# Editing a nanobody against a Rhizobium RelE/ParE toxin

The starting design is a 114-residue nanobody (VHH) set against a RelE/ParE family toxin from a type II toxin-antitoxin system of an unclassified Rhizobium. Nothing here has been assayed: all structures and effects on binding are model predictions.

The target, which may be one domain of the toxin: MAELVFTNRAKRDLRRMWQTIARHNNTAADGLYQRMMAKLQRASAYPFIGPARPEIAERARVIVEGNYIAIYEPTNTGILVVGIVDGRRDPETW

The starting nanobody: QVQLQESGGGLVQAGGSLRLSCAASGSDFSDAQMGWYRQAPGKQREFVAISSPDVIQYAGSVKGRFTISRDNAKNTVYLQMNSLEPEDTAVYYCNVATIDDPYWGQGTQVTVSA

Predicted complex (target, then binder):
């Protein structure tokens, strides 16, 4: 079974993403969360579908949903999500 | 509509070679993870080889004997299988995966006789 694992930072990032959208629309926040999770689950089974972004970190790959970017690394058994960031922000703050 | 067409399977004596092809149509797959899996009778489907734009990986049991390649202009992935062994006997499945959907071929039989 492919594993989808989140760092503590990634868990906080995911919560922050949801909260930011939910201030204005709970249904939209849930939709964004569900679509992001579906893409991450697919990446856990097919770890190389996200483009490589070595400027972030050597093994970093990304998946985009809406304005948000999930940053992950392939592992032997799936993926490790290391962060979720607002893609309109300066990449140096990621 | 996405379609995968596999070809190249068959019966071969141990030590021989086969080349599998999988042509994909219905979308641009140049950024996709493409690969080959196989399933022997009574066993689970297992990984053989994958190719993405920046990664190629092989199962340990086939490394050095099998080569995966792709032709993006034809949306086609190949598996060159050399030095075949009876243990390589299986149905071989093409897989093409994108962020939106995975796709699987119907499988092609490879049989390696002693």
């Amino acid at each position: 079974m492919a594993e989808l694992v989140f760092t503590n930072r990634a868990k906080r990032d995911l919560r922050r993403m949801w909260q930011t959208i939910a201030r204005h629309n709970n249904t939209a926040a849930d939709g964004l969360y569900q679509r992001m999770m579906a893409k991450l689950q697919r990446a856990s089974a097919y770890p190389f579908i996200g483009p490589a972004r070595p400027e972030i970190a050597e093994r970093a790959r990304v998946i985009v949903e809406g304005n948000y970017i999930a940053i992950y690394e392939p592992t032997n058994t799936g993926i490790l999500v290391v962060g979720i960031v607002d893609g309109r922000r300066d990449p140096e703050t990621w | 509509q996405v379609q995968l067409q596999e070809s190249g399977g068959g019966l071969v004596q141990a030590g021989g070679s086969l080349r599998l092809s999988c042509a994909a149509s219905g979308s641009d797959f140049s950024d996709a993870q493409m690969g080959w899996y196989r399933q022997a009778p009574g066993k689970q489907r297992e990984f053989v080889a994958i190719s993405s734009p920046d990664v190629i990986q092989y199962a340990g049991s086939v490394k050095g004997r099998f080569t995966i390649s792709r032709d993006n202009a034809k949306n086609t992935v190949y598996l060159q299988m050399n030095s075949l062994e009876p243990e390589d006997t299986a149905v071989y499945y093409c897989n093409v995966a994108t962020i939106d959907d995975p796709y699987w071929g119907q499988g092609t039989q490879v049989t390696v006789s002693a």

Numbering runs sequentially along each chain and follows no antibody scheme. The binder sits over a target loop carrying Y46, F48 and I49. In CDR1, Q33 touches Y46 and F48. In CDR2, I50, V55 and Q57 gather around F48, while D54 forms a salt bridge with the target's strand residue R61. In CDR3, A97 and P102 meet Y46, I99 rests against K39, I49 and I63, and the backbone hydrogen-bonds to R42 on a target helix.

Each step edits the binder's best sequence so far, called the parent sequence.

## Step 1: D100L

D100L puts leucine in place of a CDR3 aspartate whose backbone hydrogen-bonds to the target's R42. The binder ends up with much worse predicted binding and no reliable pose. Leucine keeps the backbone atoms, so the aspartate side chain probably matters too, perhaps by shaping the loop.

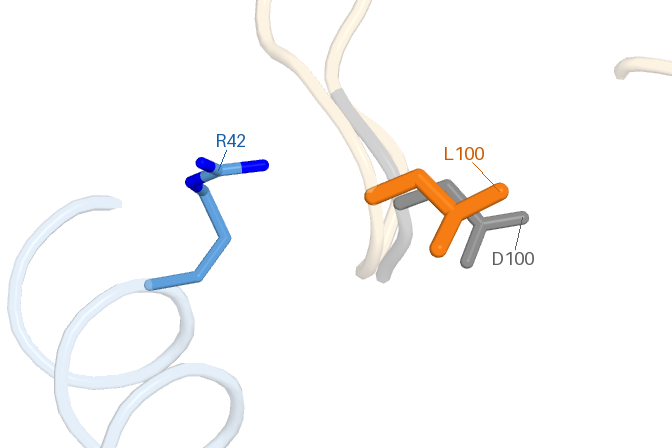
D100L beside R42, with the old side chain in gray, the new one in orange and the target in blue. Each close-up shows one of several predicted models, with close polar atoms joined by dashes; the text follows the consensus of the predictions, so the two can differ.

## Step 2: Q33A

The binder's Q33 leans on Y46 and F48 and hydrogen-bonds to the F48 backbone. With alanine here, the design is a far weaker predicted hit than the parent sequence. Its placement becomes uncertain, suggesting that this arrangement depends on the glutamine's reach.

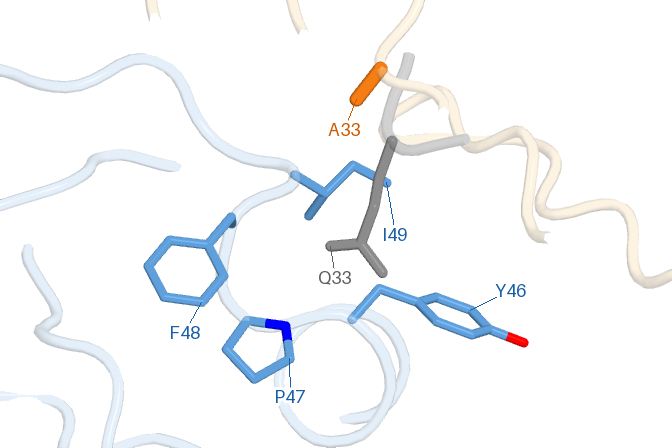
Q33A with the target's Y46, P47, F48 and I49.

## Step 3: N95T

N95, in CDR3, only grazes the target's Y46. Bearing threonine instead, the binder is predicted to bind much less strongly. No dependable pose emerges, and so faint a contact does not explain the loss.

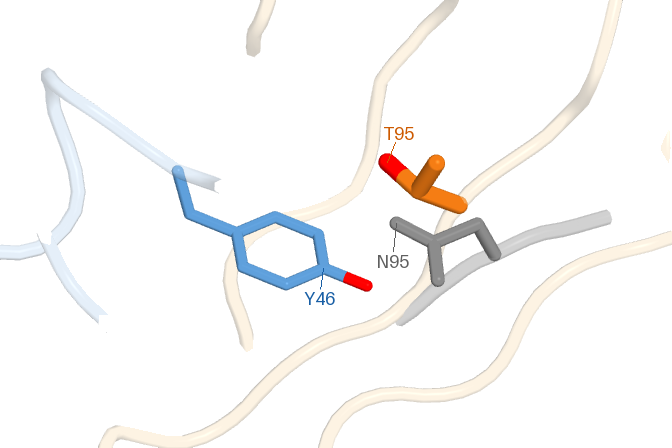
N95T near the target's Y46.

## Step 4: A97Y

A97Y enlarges a CDR3 alanine lying against the target's Y46. Binding is expected to fall sharply, and the model cannot settle on a pose. A tyrosine ring may not fit where a methyl group does.

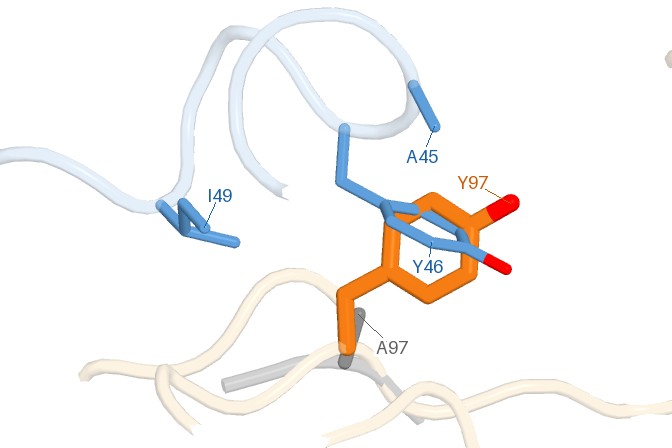
A97Y laid onto the earlier design's pose, with the target's A45, Y46 and I49.

## Step 5: N95G

N95G removes the side chain that brushes Y46. Predicted binding ends up far worse, with no trustworthy pose. Since neither threonine nor glycine substitutes, asparagine may help support the base of CDR3.

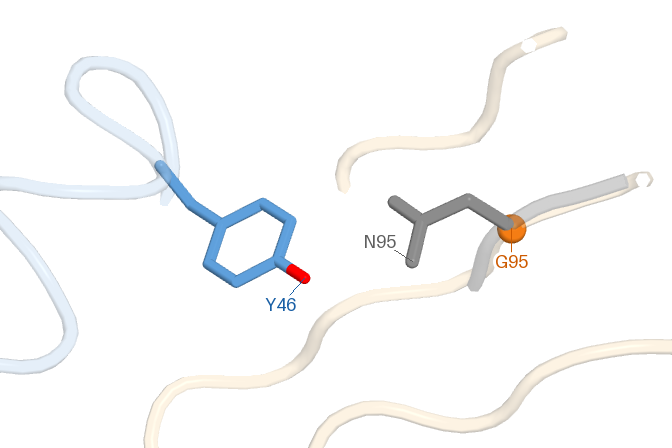
N95G near the target's Y46.

## Step 6: D100G

Glycine now replaces D100, whose backbone bonds to R42. This is a weaker predicted hit, and its docking is uncertain. Glycine adds no bulk, so crowding alone is unlikely to explain this position's sensitivity.

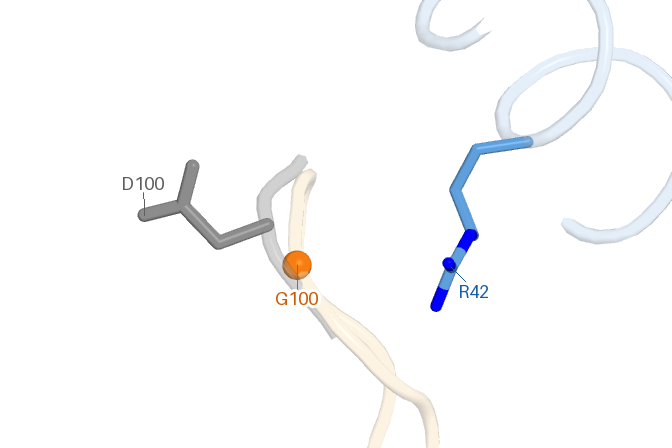
D100G beside the target's R42.

## Step 7: D100R

D100R reverses the charge at the same R42 contact. Bearing arginine, the binder is predicted to bind less strongly, again without a firm pose. All three replacements remove a negative charge, which may suit the target's basic K39 and R42.

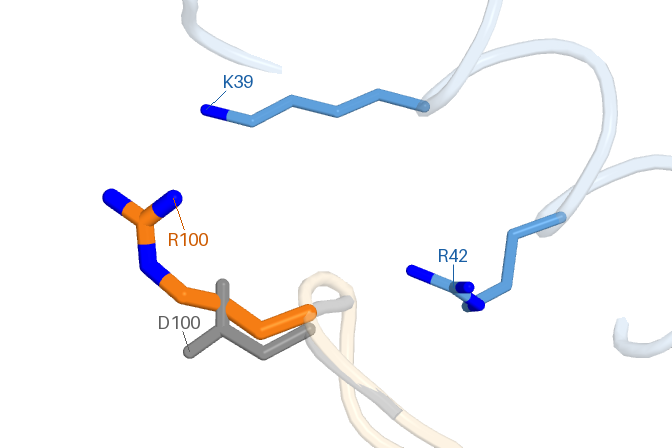
D100R with the target's K39 and R42.

## Step 8: V55I

V55I adds one carbon to a CDR2 valine resting on the target's F48. Binding is expected to decrease, and the pose is unresolved. The chemistry hardly changes, so a tight fit is a plausible cause.

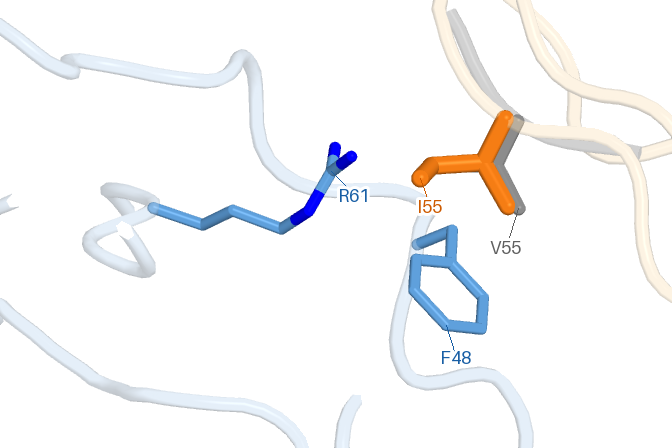
V55I with the target's F48 and R61.

## Step 9: A97V

A97V places a branched side chain at the alanine touching Y46. The binder ends up far worse in the prediction and has no convincing placement. Like tyrosine, even valine seems too large here.

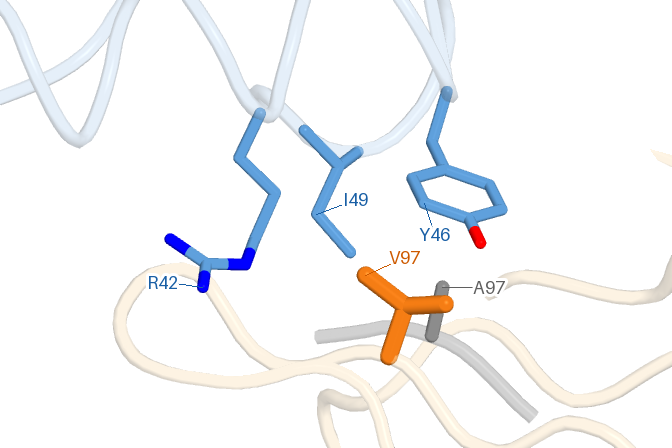
A97V with the target's R42, Y46 and I49.

## Step 10: P102K

P102, in CDR3, lies against the target's R42 and Y46. With lysine there, the binder is predicted to be a comparable hit, and the starting design remains the parent sequence. K102 keeps the Y46 contact but leaves R42, so proline's ring appears dispensable.

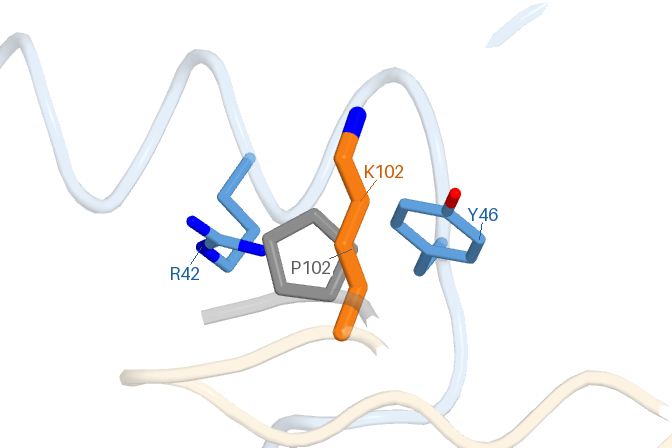
P102K with the target's R42 and Y46.

## Step 11: S52Y

S52, in CDR2, makes only glancing contact with the target's F48. Bearing tyrosine instead, the binder is predicted to bind more strongly, and the edit is carried forward.

Y52 spreads across Y46, F48 and I49, an aromatic and hydrophobic surface that should suit a broad ring. The binder's N95 gains a hydrogen bond to Y46. Meanwhile Q33 and I50 lose contact with F48, including Q33's hydrogen bond.

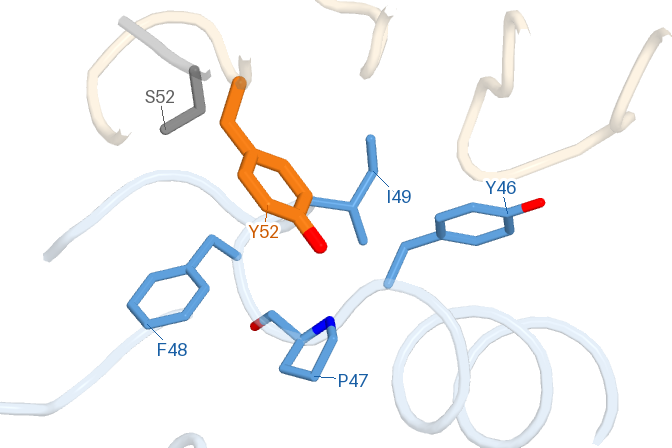
S52Y with the target's Y46, P47, F48 and I49.

## Step 12: P102E

In the new parent sequence, P102 rests on R42. Once it becomes glutamate, binding is expected to increase, and this edit is kept too.

E102 both lies against Y46 and hydrogen-bonds to it, while the binder's T98 and D101 gain backbone hydrogen bonds to R42. Lysine also reached Y46, but without that bond, so a long side chain ending in an acceptor may be what helps.

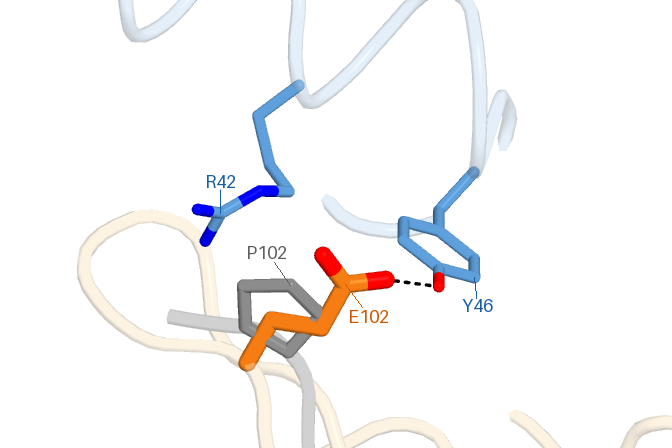
P102E with the target's R42 and Y46.

## Step 13: E102D

E102D shortens the side chain that touches and bonds to Y46 by one carbon. Predicted binding ends up worse, so glutamate stays. D102 retains the hydrogen bond but loses the packing, and N95 lets go of Y46 entirely. Length evidently matters as well as charge.

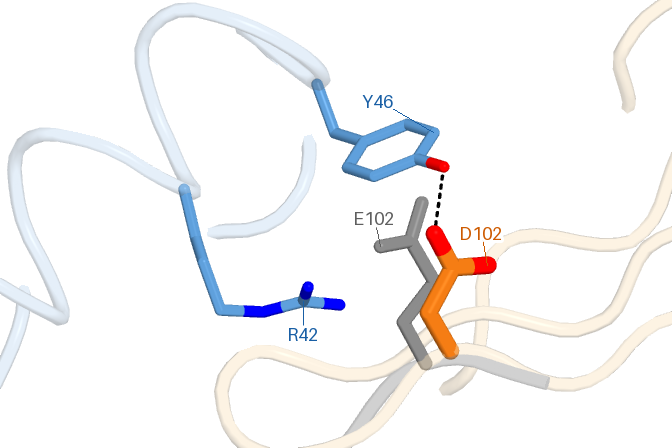
E102D with the target's R42 and Y46.

## Step 14: Q33A

Q33A is applied to a parent sequence that now carries Y52 and E102, where Q33 presses on Y46 and I49. The variant is a far stronger predicted hit and becomes the parent sequence.

A33 only skims those residues, and the binder's I50 gains contact with Y46. In step 2, this edit removed a hydrogen bond to F48. With that bond already gone, glutamine may simply be in the way.

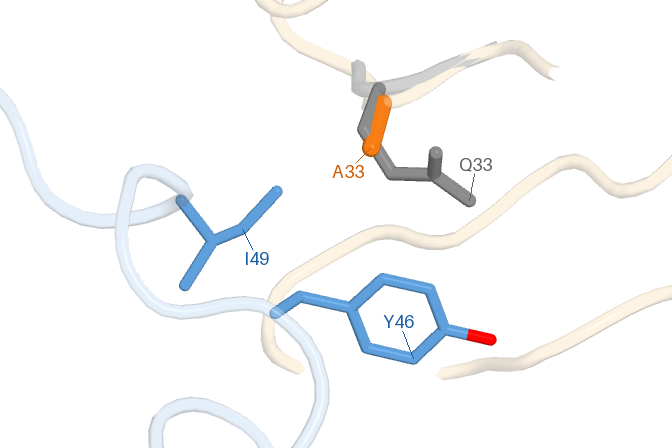
Q33A with the target's Y46 and I49.

## Step 15: D54P

D54P replaces the CDR2 aspartate that pairs with the target's R61. Bearing proline, the binder is predicted to bind far less strongly and has no reliable pose. Proline both removes the charge and constrains the backbone, and either could be responsible.

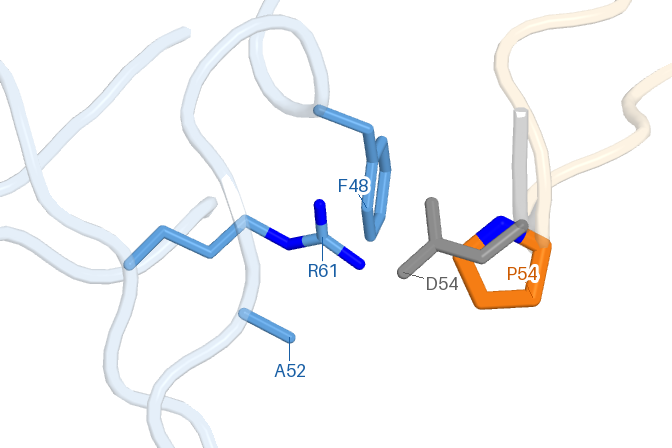
D54P laid onto the earlier design's pose, with the target's F48, A52 and R61.

## Step 16: D101N

D101, in CDR3, now just brushes the target's R42. With asparagine there, binding is expected to stay level, and the edit is not kept. N101 makes the same faint contact, suggesting that this charge contributes little.

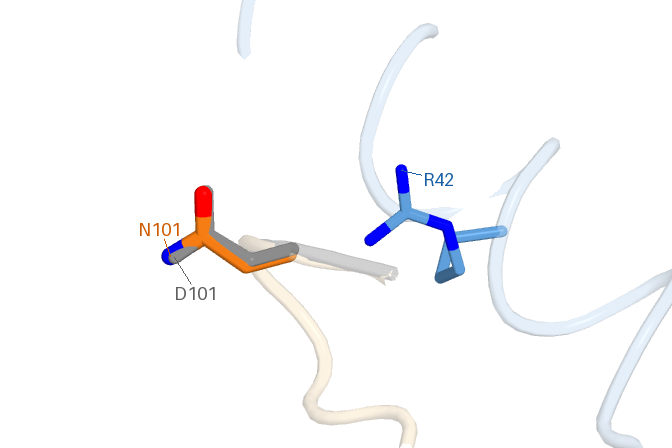
D101N near the target's R42.

## Step 17: Y52S

Y52S returns serine to the position covering Y46, F48 and I49. The binder ends up with worse predicted binding. S52 reaches only F48, which suggests that the ring's wider coverage still matters alongside A33 and E102.

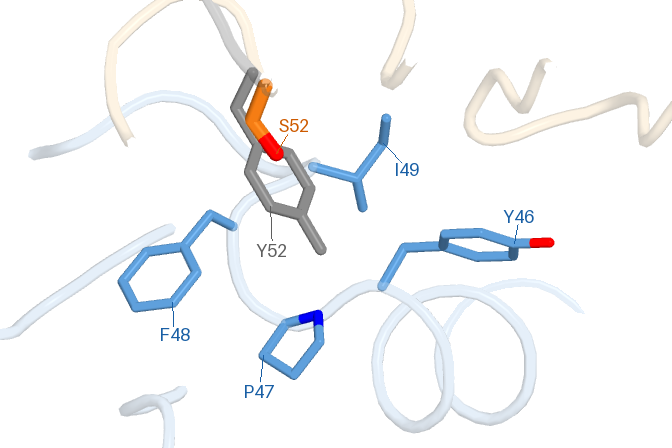
Y52S with the target's Y46, P47, F48 and I49.

## Step 18: D101W

D101W puts tryptophan at the aspartate that grazes R42. The variant is a comparable predicted hit, leaving the parent sequence unchanged. W101 forms a backbone hydrogen bond to R42, while E102 loses its packing against Y46. These changes may offset each other.

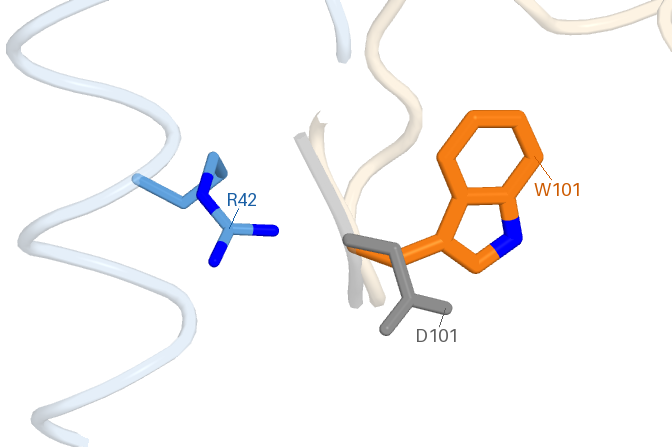
D101W near the target's R42.

## Step 19: Y52D

Y52D swaps the ring over Y46, F48 and I49 for a short acid. Binding is expected to drop steeply, and no credible pose remains. Like serine, aspartate gives up coverage, and it probably pays an extra price for bringing charge to a hydrophobic patch.

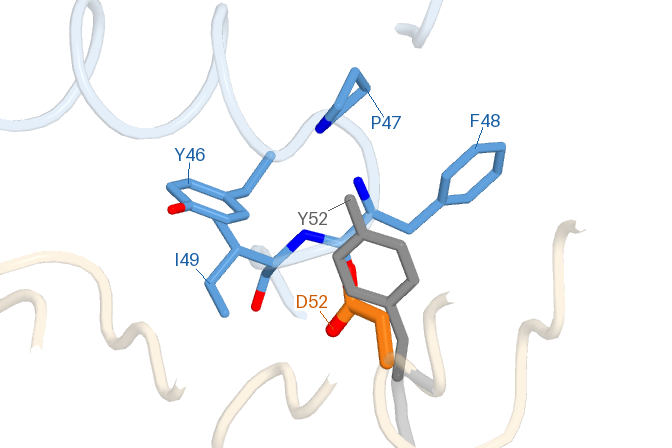
Y52D laid onto the earlier design's pose, with the target's Y46, P47, F48 and I49.

## The resulting design

The best design overall comes from step 14 and carries Q33A, S52Y and P102E. It is predicted to bind far better than the start, and its interface is modelled with confidence.

Its sequence: QVQLQESGGGLVQAGGSLRLSCAASGSDFSDAAMGWYRQAPGKQREFVAISYPDVIQYAGSVKGRFTISRDNAKNTVYLQMNSLEPEDTAVYYCNVATIDDEYWGQGTQVTVSA

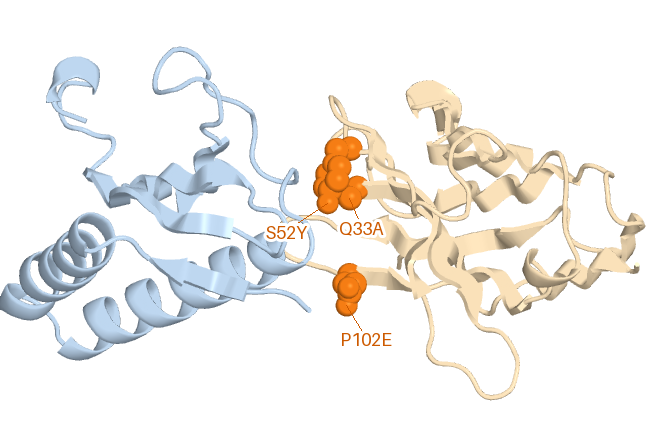
The final complex, with the target in pale blue, the binder in pale orange and the side chains that differ from the start as orange spheres.

## What this target wants

The predictions favor a binder that surrounds the target's Y46 and covers neighboring F48 and I49. Tyrosine at binder position 52 spans that patch. N95 and E102 hydrogen-bond to Y46, I50 and A97 lie against it, and V55 and Q57 meet F48. Position 102 does best with glutamate's length, and position 33 with alanine, though only in the design already carrying Y52 and E102.

Around this center, the modelled interface pairs the binder's D54 with R61, bonds the backbones of T98 and D100 to R42, and rests I99 on K39, R42 and I63. Aspartate is preferred at 100 even though its contact is through the backbone, whereas 101 tolerates both asparagine and tryptophan.

The predictions argue against a small or acidic residue at 52 and proline at 54. They also disfavor enlarging A97 or V55 and replacing N95 or D100, although those edits were tried only on the starting design.